# Mutating a minibinder against a fungal cell wall protein

The starting design is a 63-residue minibinder that lays two helices across a mostly loop-covered face of its target, a hyphally-regulated cell wall protein N-terminal domain-containing protein from Dikarya.

Target sequence: MKFATFLTAAAALLSYSNAFTLIVKDDGSEYDGLHLSSYPDGTNYGPVFLSDNNPTDFTYEGTLNVTDDESAALGVYQNQVEIGARADTKVSLHNHVFTYNGTSDCFRACTEVTAYQPGPFILFSKDEEYFAGKGCTPIRLEAAW

Starting design: SPERIERFERIFAEQNELRPRLERAKAAKAADPDDEEIAAEIKRLIARIKELINEKIQLYLQQ

Folding the sequences together gives this model.
Amino acid sequence: MKFATFLTAAAALLSYSNAFTLIVKDDGSEYDGLHLSSYPDGTNYGPVFLSDNNPTDFTYEGTLNVTDDESAALGVYQNQVEIGARADTKVSLHNHVFTYNGTSDCFRACTEVTAYQPGPFILFSKDEEYFAGKGCTPIRLEAAW
Amino acid sequence: SPERIERFERIFAEQNELRPRLERAKAAKAADPDDEEIAAEIKRLIARIKELINEKIQLYLQQ
């Protein structure tokens, strides 16, 4: 498994022309250090989940697209973070933090609902009550090279 | 296969057992911040939950 080699400390400007992954930053939680990953069905499309390895690589040029499949874009669809066939221009990186519609603090990692989900999934809502009873923990996703 | 289904179900069952234990351990830690046994249990529970996440994804990738 490769975490981004830091190499070019020079960093942020060059970062968006190279592939990167999205990593949870939530010190002390069971989600800290997990990667955002596409659903493992061979298509790249569908809900994303959190995994200990197997991160999905993205590039960012106004939208977040899967590196080897520019038709596949990260977005928020009906409160769930997913990779879909249409670019979502409300998704962005702000100081390398994953944001939606200008907000980075409305994402939560939620525990699996069935045995057949690949891992925890990510929901977005500005309404705190939306998360009630869903086993969700606030998270922050950051780009990593 | 019934064998794969059983493995998915076992992982899910263990996660559902461990997550409430983790929440209780976090609450106990807040009440007794200096207890090294509680801190070690939290660390073991987190490590096991992450291990189960990885095991499930490996099971998906073995198809």

Helix 1 runs along target residues Thr111 to Tyr116 and reaches Glu30. Helix 2 stretches from that same glutamate toward the target's Phe49, Pro40 and Pro118. Every structure and binding verdict here comes from computation, not experiment.

## 1. E9Q+L22F

Binder Glu9 hydrogen-bonds to target Tyr116, and binder Leu22 rests against target Glu30. In predicted binding, the parent has a large advantage over E9Q+L22F. The variant cannot be placed reliably, and either mutation could be responsible.

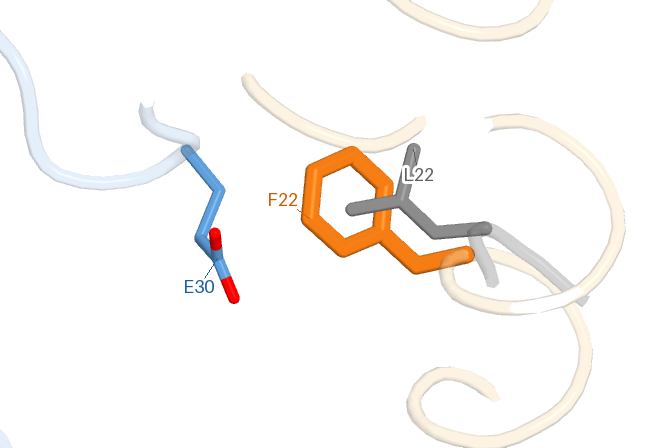
L22F beside target Glu30, with the old side chain gray, the new one orange and target residues blue. Only one of the repeated predictions is pictured each time, with dashes for its possible hydrogen bonds; a bond that most other predictions lack is treated as absent in the text.

## 2. I53E+K56L

Binder Ile53 touches target Pro120, while binder Lys56 meets target Pro118 and hydrogen-bonds to the Ala115 and Gln117 backbone. Should I53E+K56L be adopted, the target is expected to be held far more weakly. No convincing arrangement emerges, perhaps because a nonpolar contact becomes charged while a hydrogen-bond donor disappears.

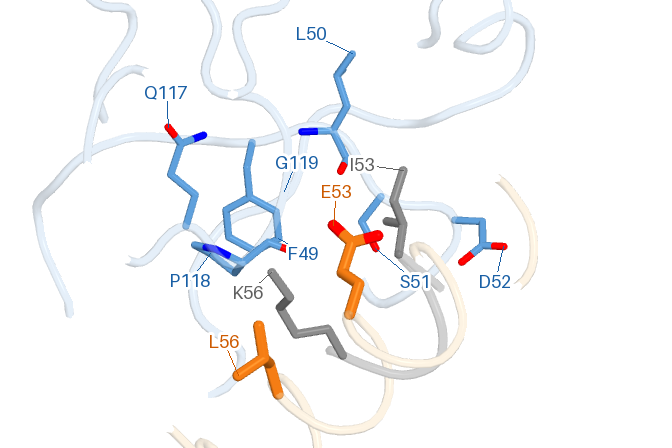
I53E+K56L near target Phe49, Asp52, Gln117 and Pro118.

## 3. I46L+N54L

Binder Ile46 lies against target Ser29 and Glu30, and binder Asn54 hydrogen-bonds to target Asn53. Together, the mutations decrease the binder's predicted affinity. Its placement becomes uncertain. Leucine cannot replace the amide's hydrogen bond, though altered branching at position 46 may also matter.

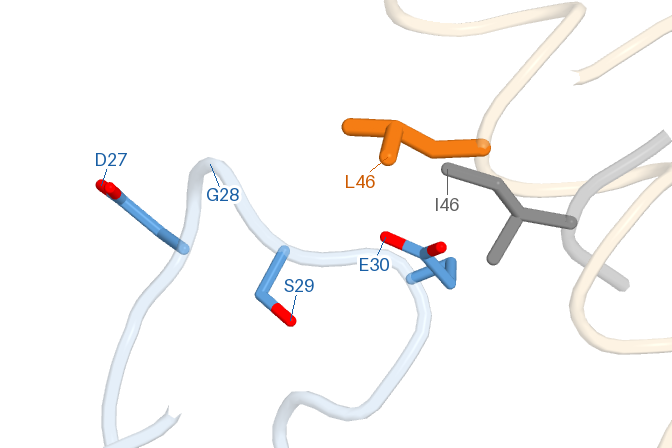
I46L beside target residues Asp27 to Glu30.

## 4. Q15I

Binder Gln15 hydrogen-bonds to target Glu112. Between Q15I and the parent, computed binding heavily favors the parent. The variant finds no dependable fit, possibly because isoleucine offers the carboxylate no polar partner.

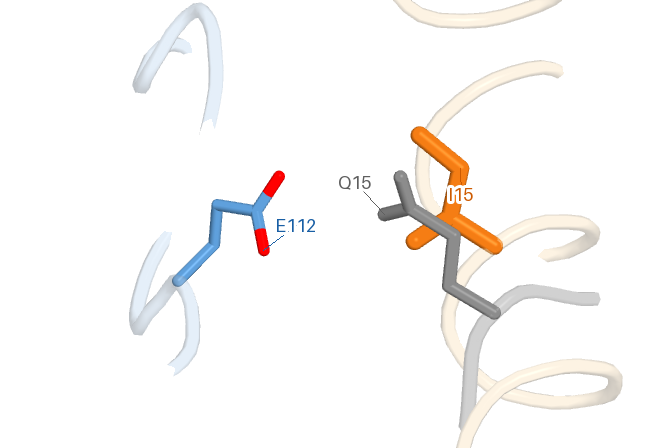
Q15I beside target Glu112.

## 5. Y60E

Binder Tyr60 contacts target Pro40 and Pro118 and hydrogen-bonds to the Tyr116 backbone. With Y60E, the modelled hold on the target is much weaker. The complex is poorly defined, and a charged glutamate probably cannot cover the prolines as an aromatic ring does.

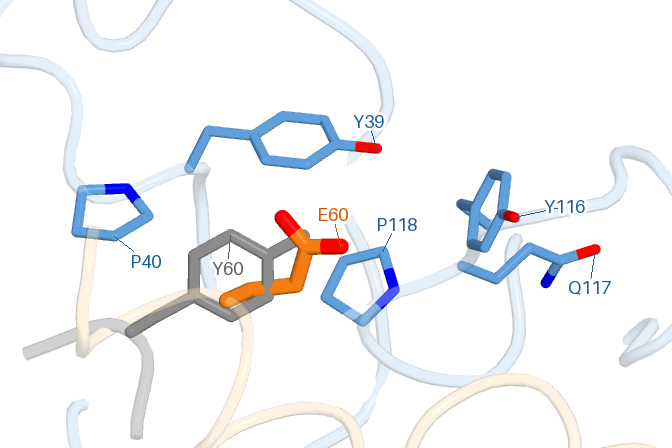
Y60E among target Tyr39, Pro40, Tyr116 and Pro118.

## 6. K56Q

Binder Lys56 donates hydrogen bonds to the backbone of target Ala115 and Gln117. K56Q sharply lowers predicted affinity. No clear binding mode remains, suggesting that this loop needs lysine's reach or charge as well as its polarity.

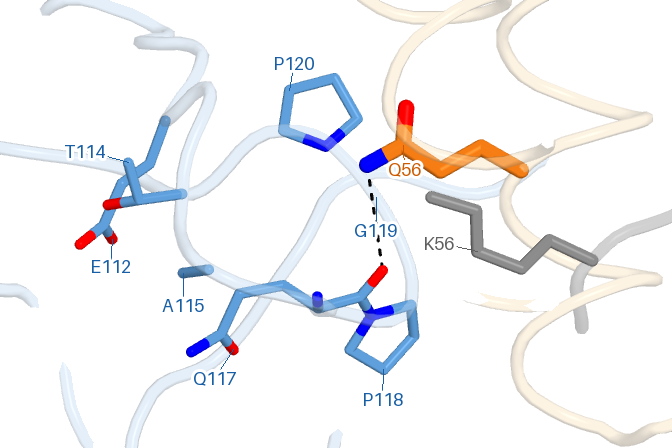
K56Q near target Glu112, Ala115, Gln117 and Pro118.

## 7. K26Q

Binder Lys26, on helix 1, forms a salt bridge with target Glu30. Against K26Q, the parent leads widely in predicted binding. The variant's position is unresolved. Removing the positive charge may leave repulsion between binder Glu23 and target Glu30 uncompensated.

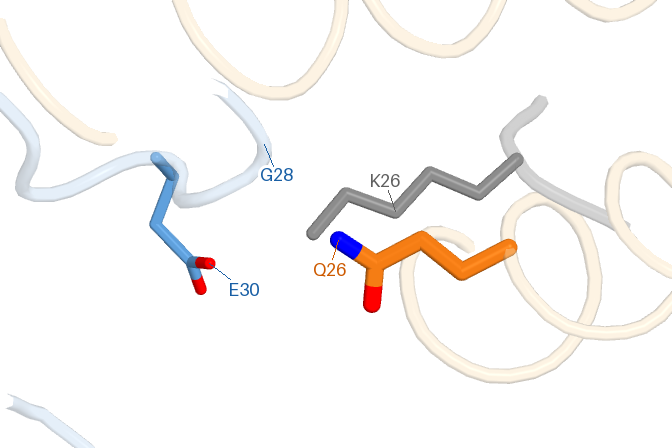
K26Q beside target Gly28 and Glu30.

## 8. F12I+L22F

Binder Phe12 covers target Glu112 through Ala115, and binder Leu22 touches target Glu30. If F12I+L22F is adopted, the expected grip on the target is far looser. There is no trustworthy model of the new contacts. Losing the broad ring is a plausible cause, but L22F may contribute.

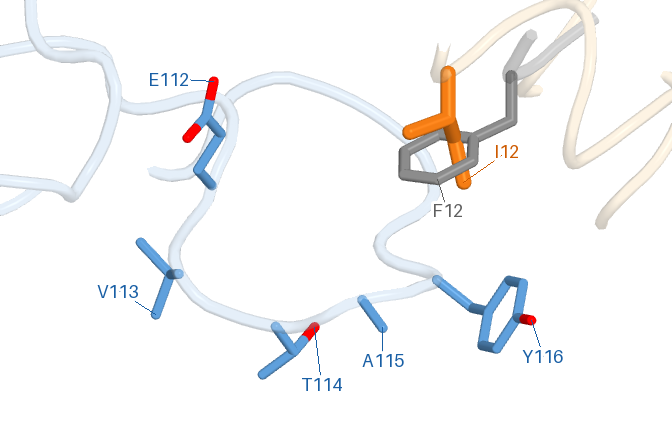
F12I along target residues Glu112 to Tyr116.

## 9. I46D

Binder Ile46, on helix 2, leans on target Ser29 and Glu30. I46D greatly reduces computed affinity. The variant does not dock convincingly, likely because aspartate gives up nonpolar surface and brings negative charge to an acidic loop.

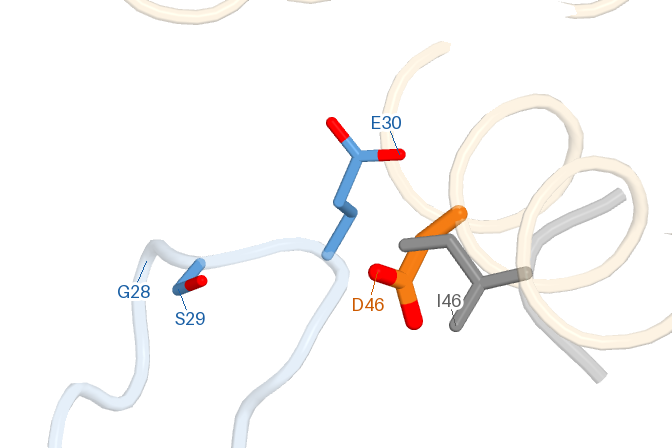
I46D beside target Gly28, Ser29 and Glu30.

## 10. E9R

Binder Glu9 makes a hydrogen bond with target Tyr116. Comparing E9R with the parent, predicted binding is strongly on the parent's side. The new interface is uncertain. Arginine, longer and unable to accept a side-chain hydrogen bond, may be a poor partner for the tyrosine.

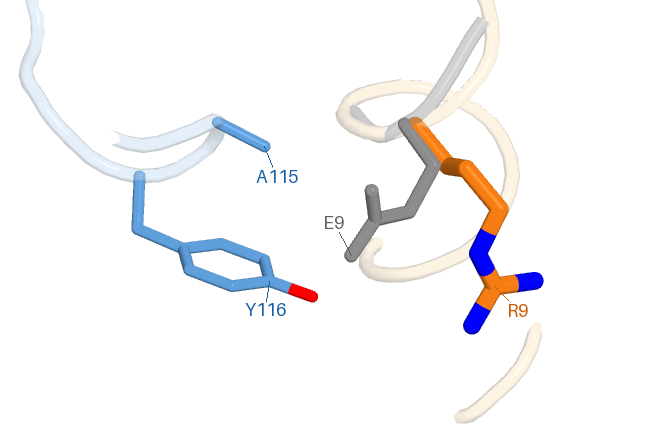
E9R overlaid on the parent's pose, near target Ala115 and Tyr116.

## 11. E9A+K56V

Binder Glu9 and Lys56 both hydrogen-bond to the target's Ala115 to Gln117 stretch. Adopting E9A+K56V is predicted to weaken the hold severely. No reliable complex results, plausibly because neither small, nonpolar side chain can make those bonds.

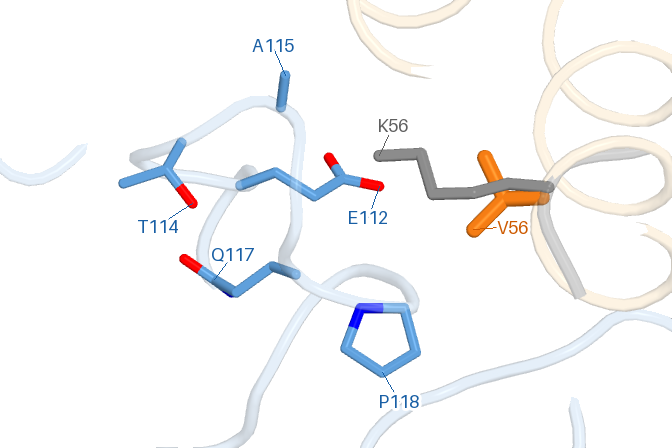
K56V overlaid on the parent's pose, near target Glu112, Ala115 and Gln117.

## 12. F12N

The ring of binder Phe12 lies along target Glu112, Val113, Thr114 and Ala115. F12N cuts modelled affinity steeply. The binder has no well-defined seat, and this lone mutation suggests that the loop needs a large nonpolar partner.

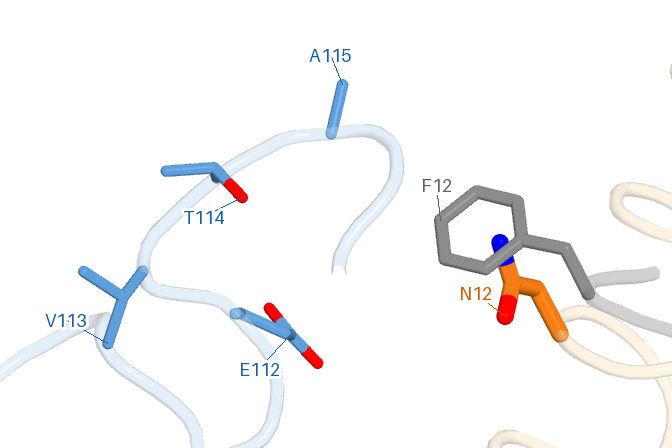
F12N along target residues Glu112 to Ala115.

## 13. Q15E

The amide of binder Gln15 pairs with target Glu112. For predicted binding, Q15E trails the parent by a wide margin. Its orientation is unsettled, probably because a hydrogen-bond donor becomes a similarly sized group that repels the target's glutamate.

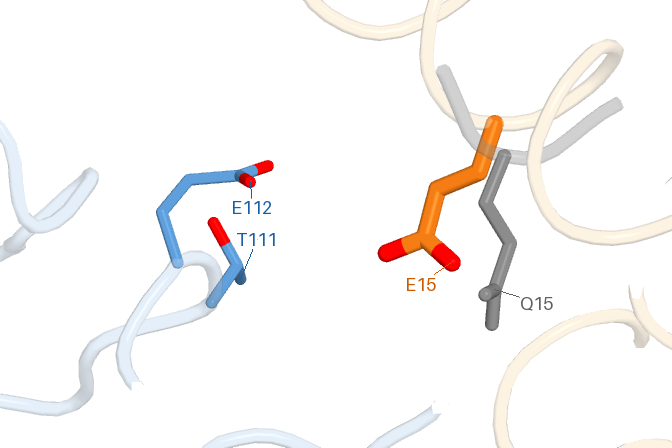
Q15E beside target Thr111 and Glu112.

## 14. R19H+Y60D

Binder Arg19 touches target Thr111 and forms a salt bridge with Glu112, while binder Tyr60 sits against target Pro40 and Pro118. With R19H+Y60D, the target is expected to be held much less tightly. No credible placement appears, and the lost positive charge, the lost aromatic ring or both could explain it.

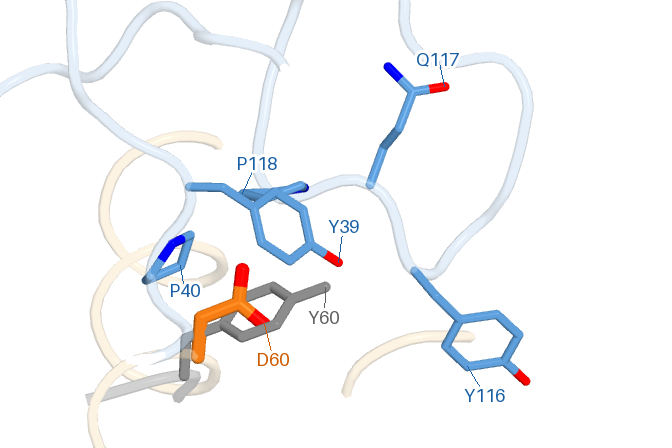
Y60D overlaid on the parent's pose, near target Tyr39, Pro40 and Pro118.

## 15. I57F

Binder Ile57, on helix 2, touches Phe49 in a target strand. I57F increases the binder's predicted affinity, and the variant becomes the parent.

The new ring keeps target Phe49 and also reaches Ser37, Ser51, Asn53 and Pro118, apparently filling space that isoleucine leaves open. Binder Asn54 gains hydrogen bonds to target Ser51 and the Asp52 backbone, and binder Glu9 settles against target Tyr116. Meanwhile, binder Leu22, Glu23 and Lys26 disengage from target Glu30. The salt bridge and the repulsion vanish together, which may be why losing the bridge is tolerated here.

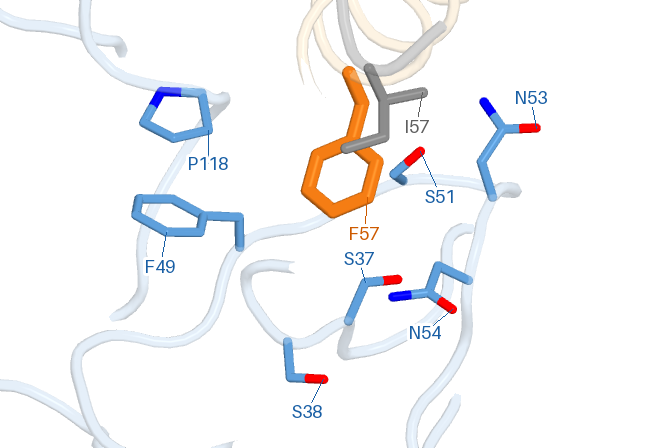
I57F among target Ser37, Phe49, Ser51, Asn53 and Pro118.

## 16. F8A+Y60F

Binder Phe8 rests on target Tyr116. In this parent, binder Tyr60 contacts target Tyr39, Gln117 and Pro118 and hydrogen-bonds to the Tyr116 backbone. Against the parent, F8A+Y60F has the advantage in predicted binding, and both mutations are carried forward.

Binder Ala8 only grazes target Ala115, while binder Phe60 lies against target Tyr116, Gln117 and Pro118 without the hydrogen bond. Binder Glu9 gains contact with target Ala115, binder Lys56 trades target Pro118 for Glu112, and binder Gln58 leaves target Asn53. The ring at position 60 seems to matter more than its hydroxyl, although neither mutation can be credited alone.

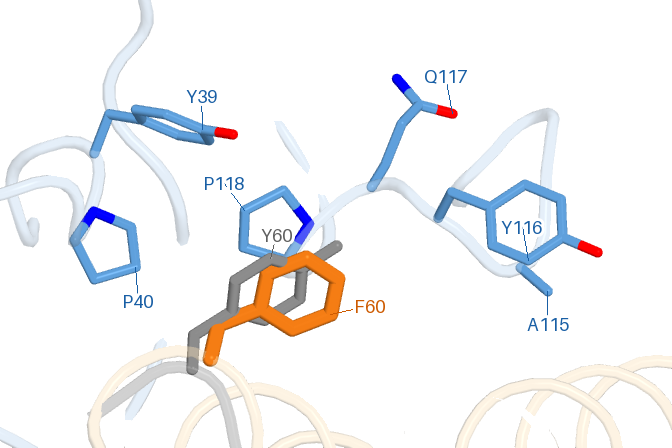
Y60F near target Tyr39, Pro40, Tyr116, Gln117 and Pro118.

## 17. K50G

Binder Lys50 lies against target Glu30 and hydrogen-bonds to the Asp32 backbone. Should K50G be adopted, the predicted hold is far weaker, so the parent stays. The variant cannot be positioned with confidence. Glycine removes the side chain facing this acidic loop and may also destabilize helix 2.

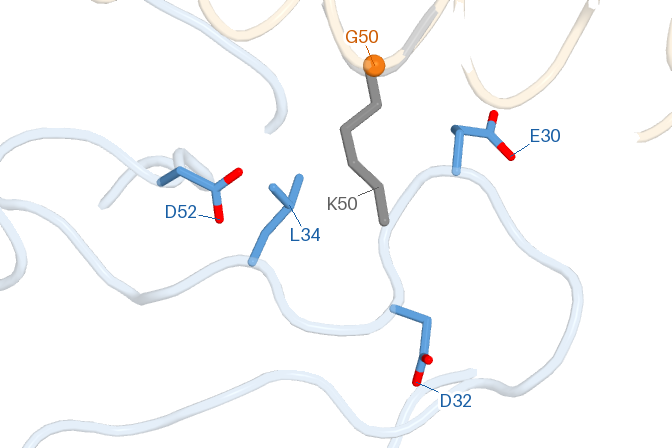
K50G overlaid on the parent's pose, near target Glu30, Asp32, Leu34 and Asp52.

## What this target wants from a binder

The best design is F8A+I57F+Y60F, with a confidently modelled interface and far better predicted binding than the start.

Final design: SPERIERAERIFAEQNELRPRLERAKAAKAADPDDEEIAAEIKRLIARIKELINEKFQLFLQQ

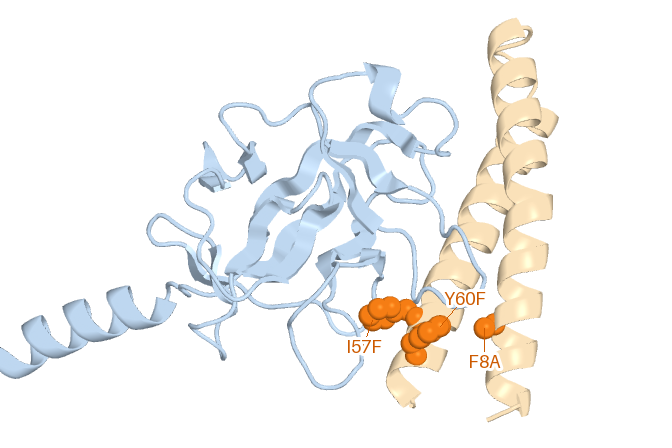
The final complex, with the target pale blue, the binder pale orange and side chains that differ from the start as orange spheres.

The predictions favor aromatic rings at binder positions 12, 57 and 60, covering the target's Glu112 to Pro118 loop and the surface around Phe49. Around them, they favor polar binder side chains with matching partners: Glu9 for target Tyr116, Lys50 for target Glu30 and Asp32, and Lys56 for target Glu112 and the Gln117 backbone. A nonpolar Ile46 suits the binder's contact with target Ser29 and Glu30.

Binder Arg19, now paired with target Glu30, also lines the interface, as do binder Ile53 and Asn54, but none is mutated alone. Binder Ile49 and Leu61 make contacts that remain untested.

The predictions disfavor replacing the key rings with small or acidic groups, shortening the interface lysines, and adding negative charge near target Glu30 or Glu112. They also argue for caution at binder Gln15 and Lys26, which lie outside the final interface but are sensitive to mutation in the starting design.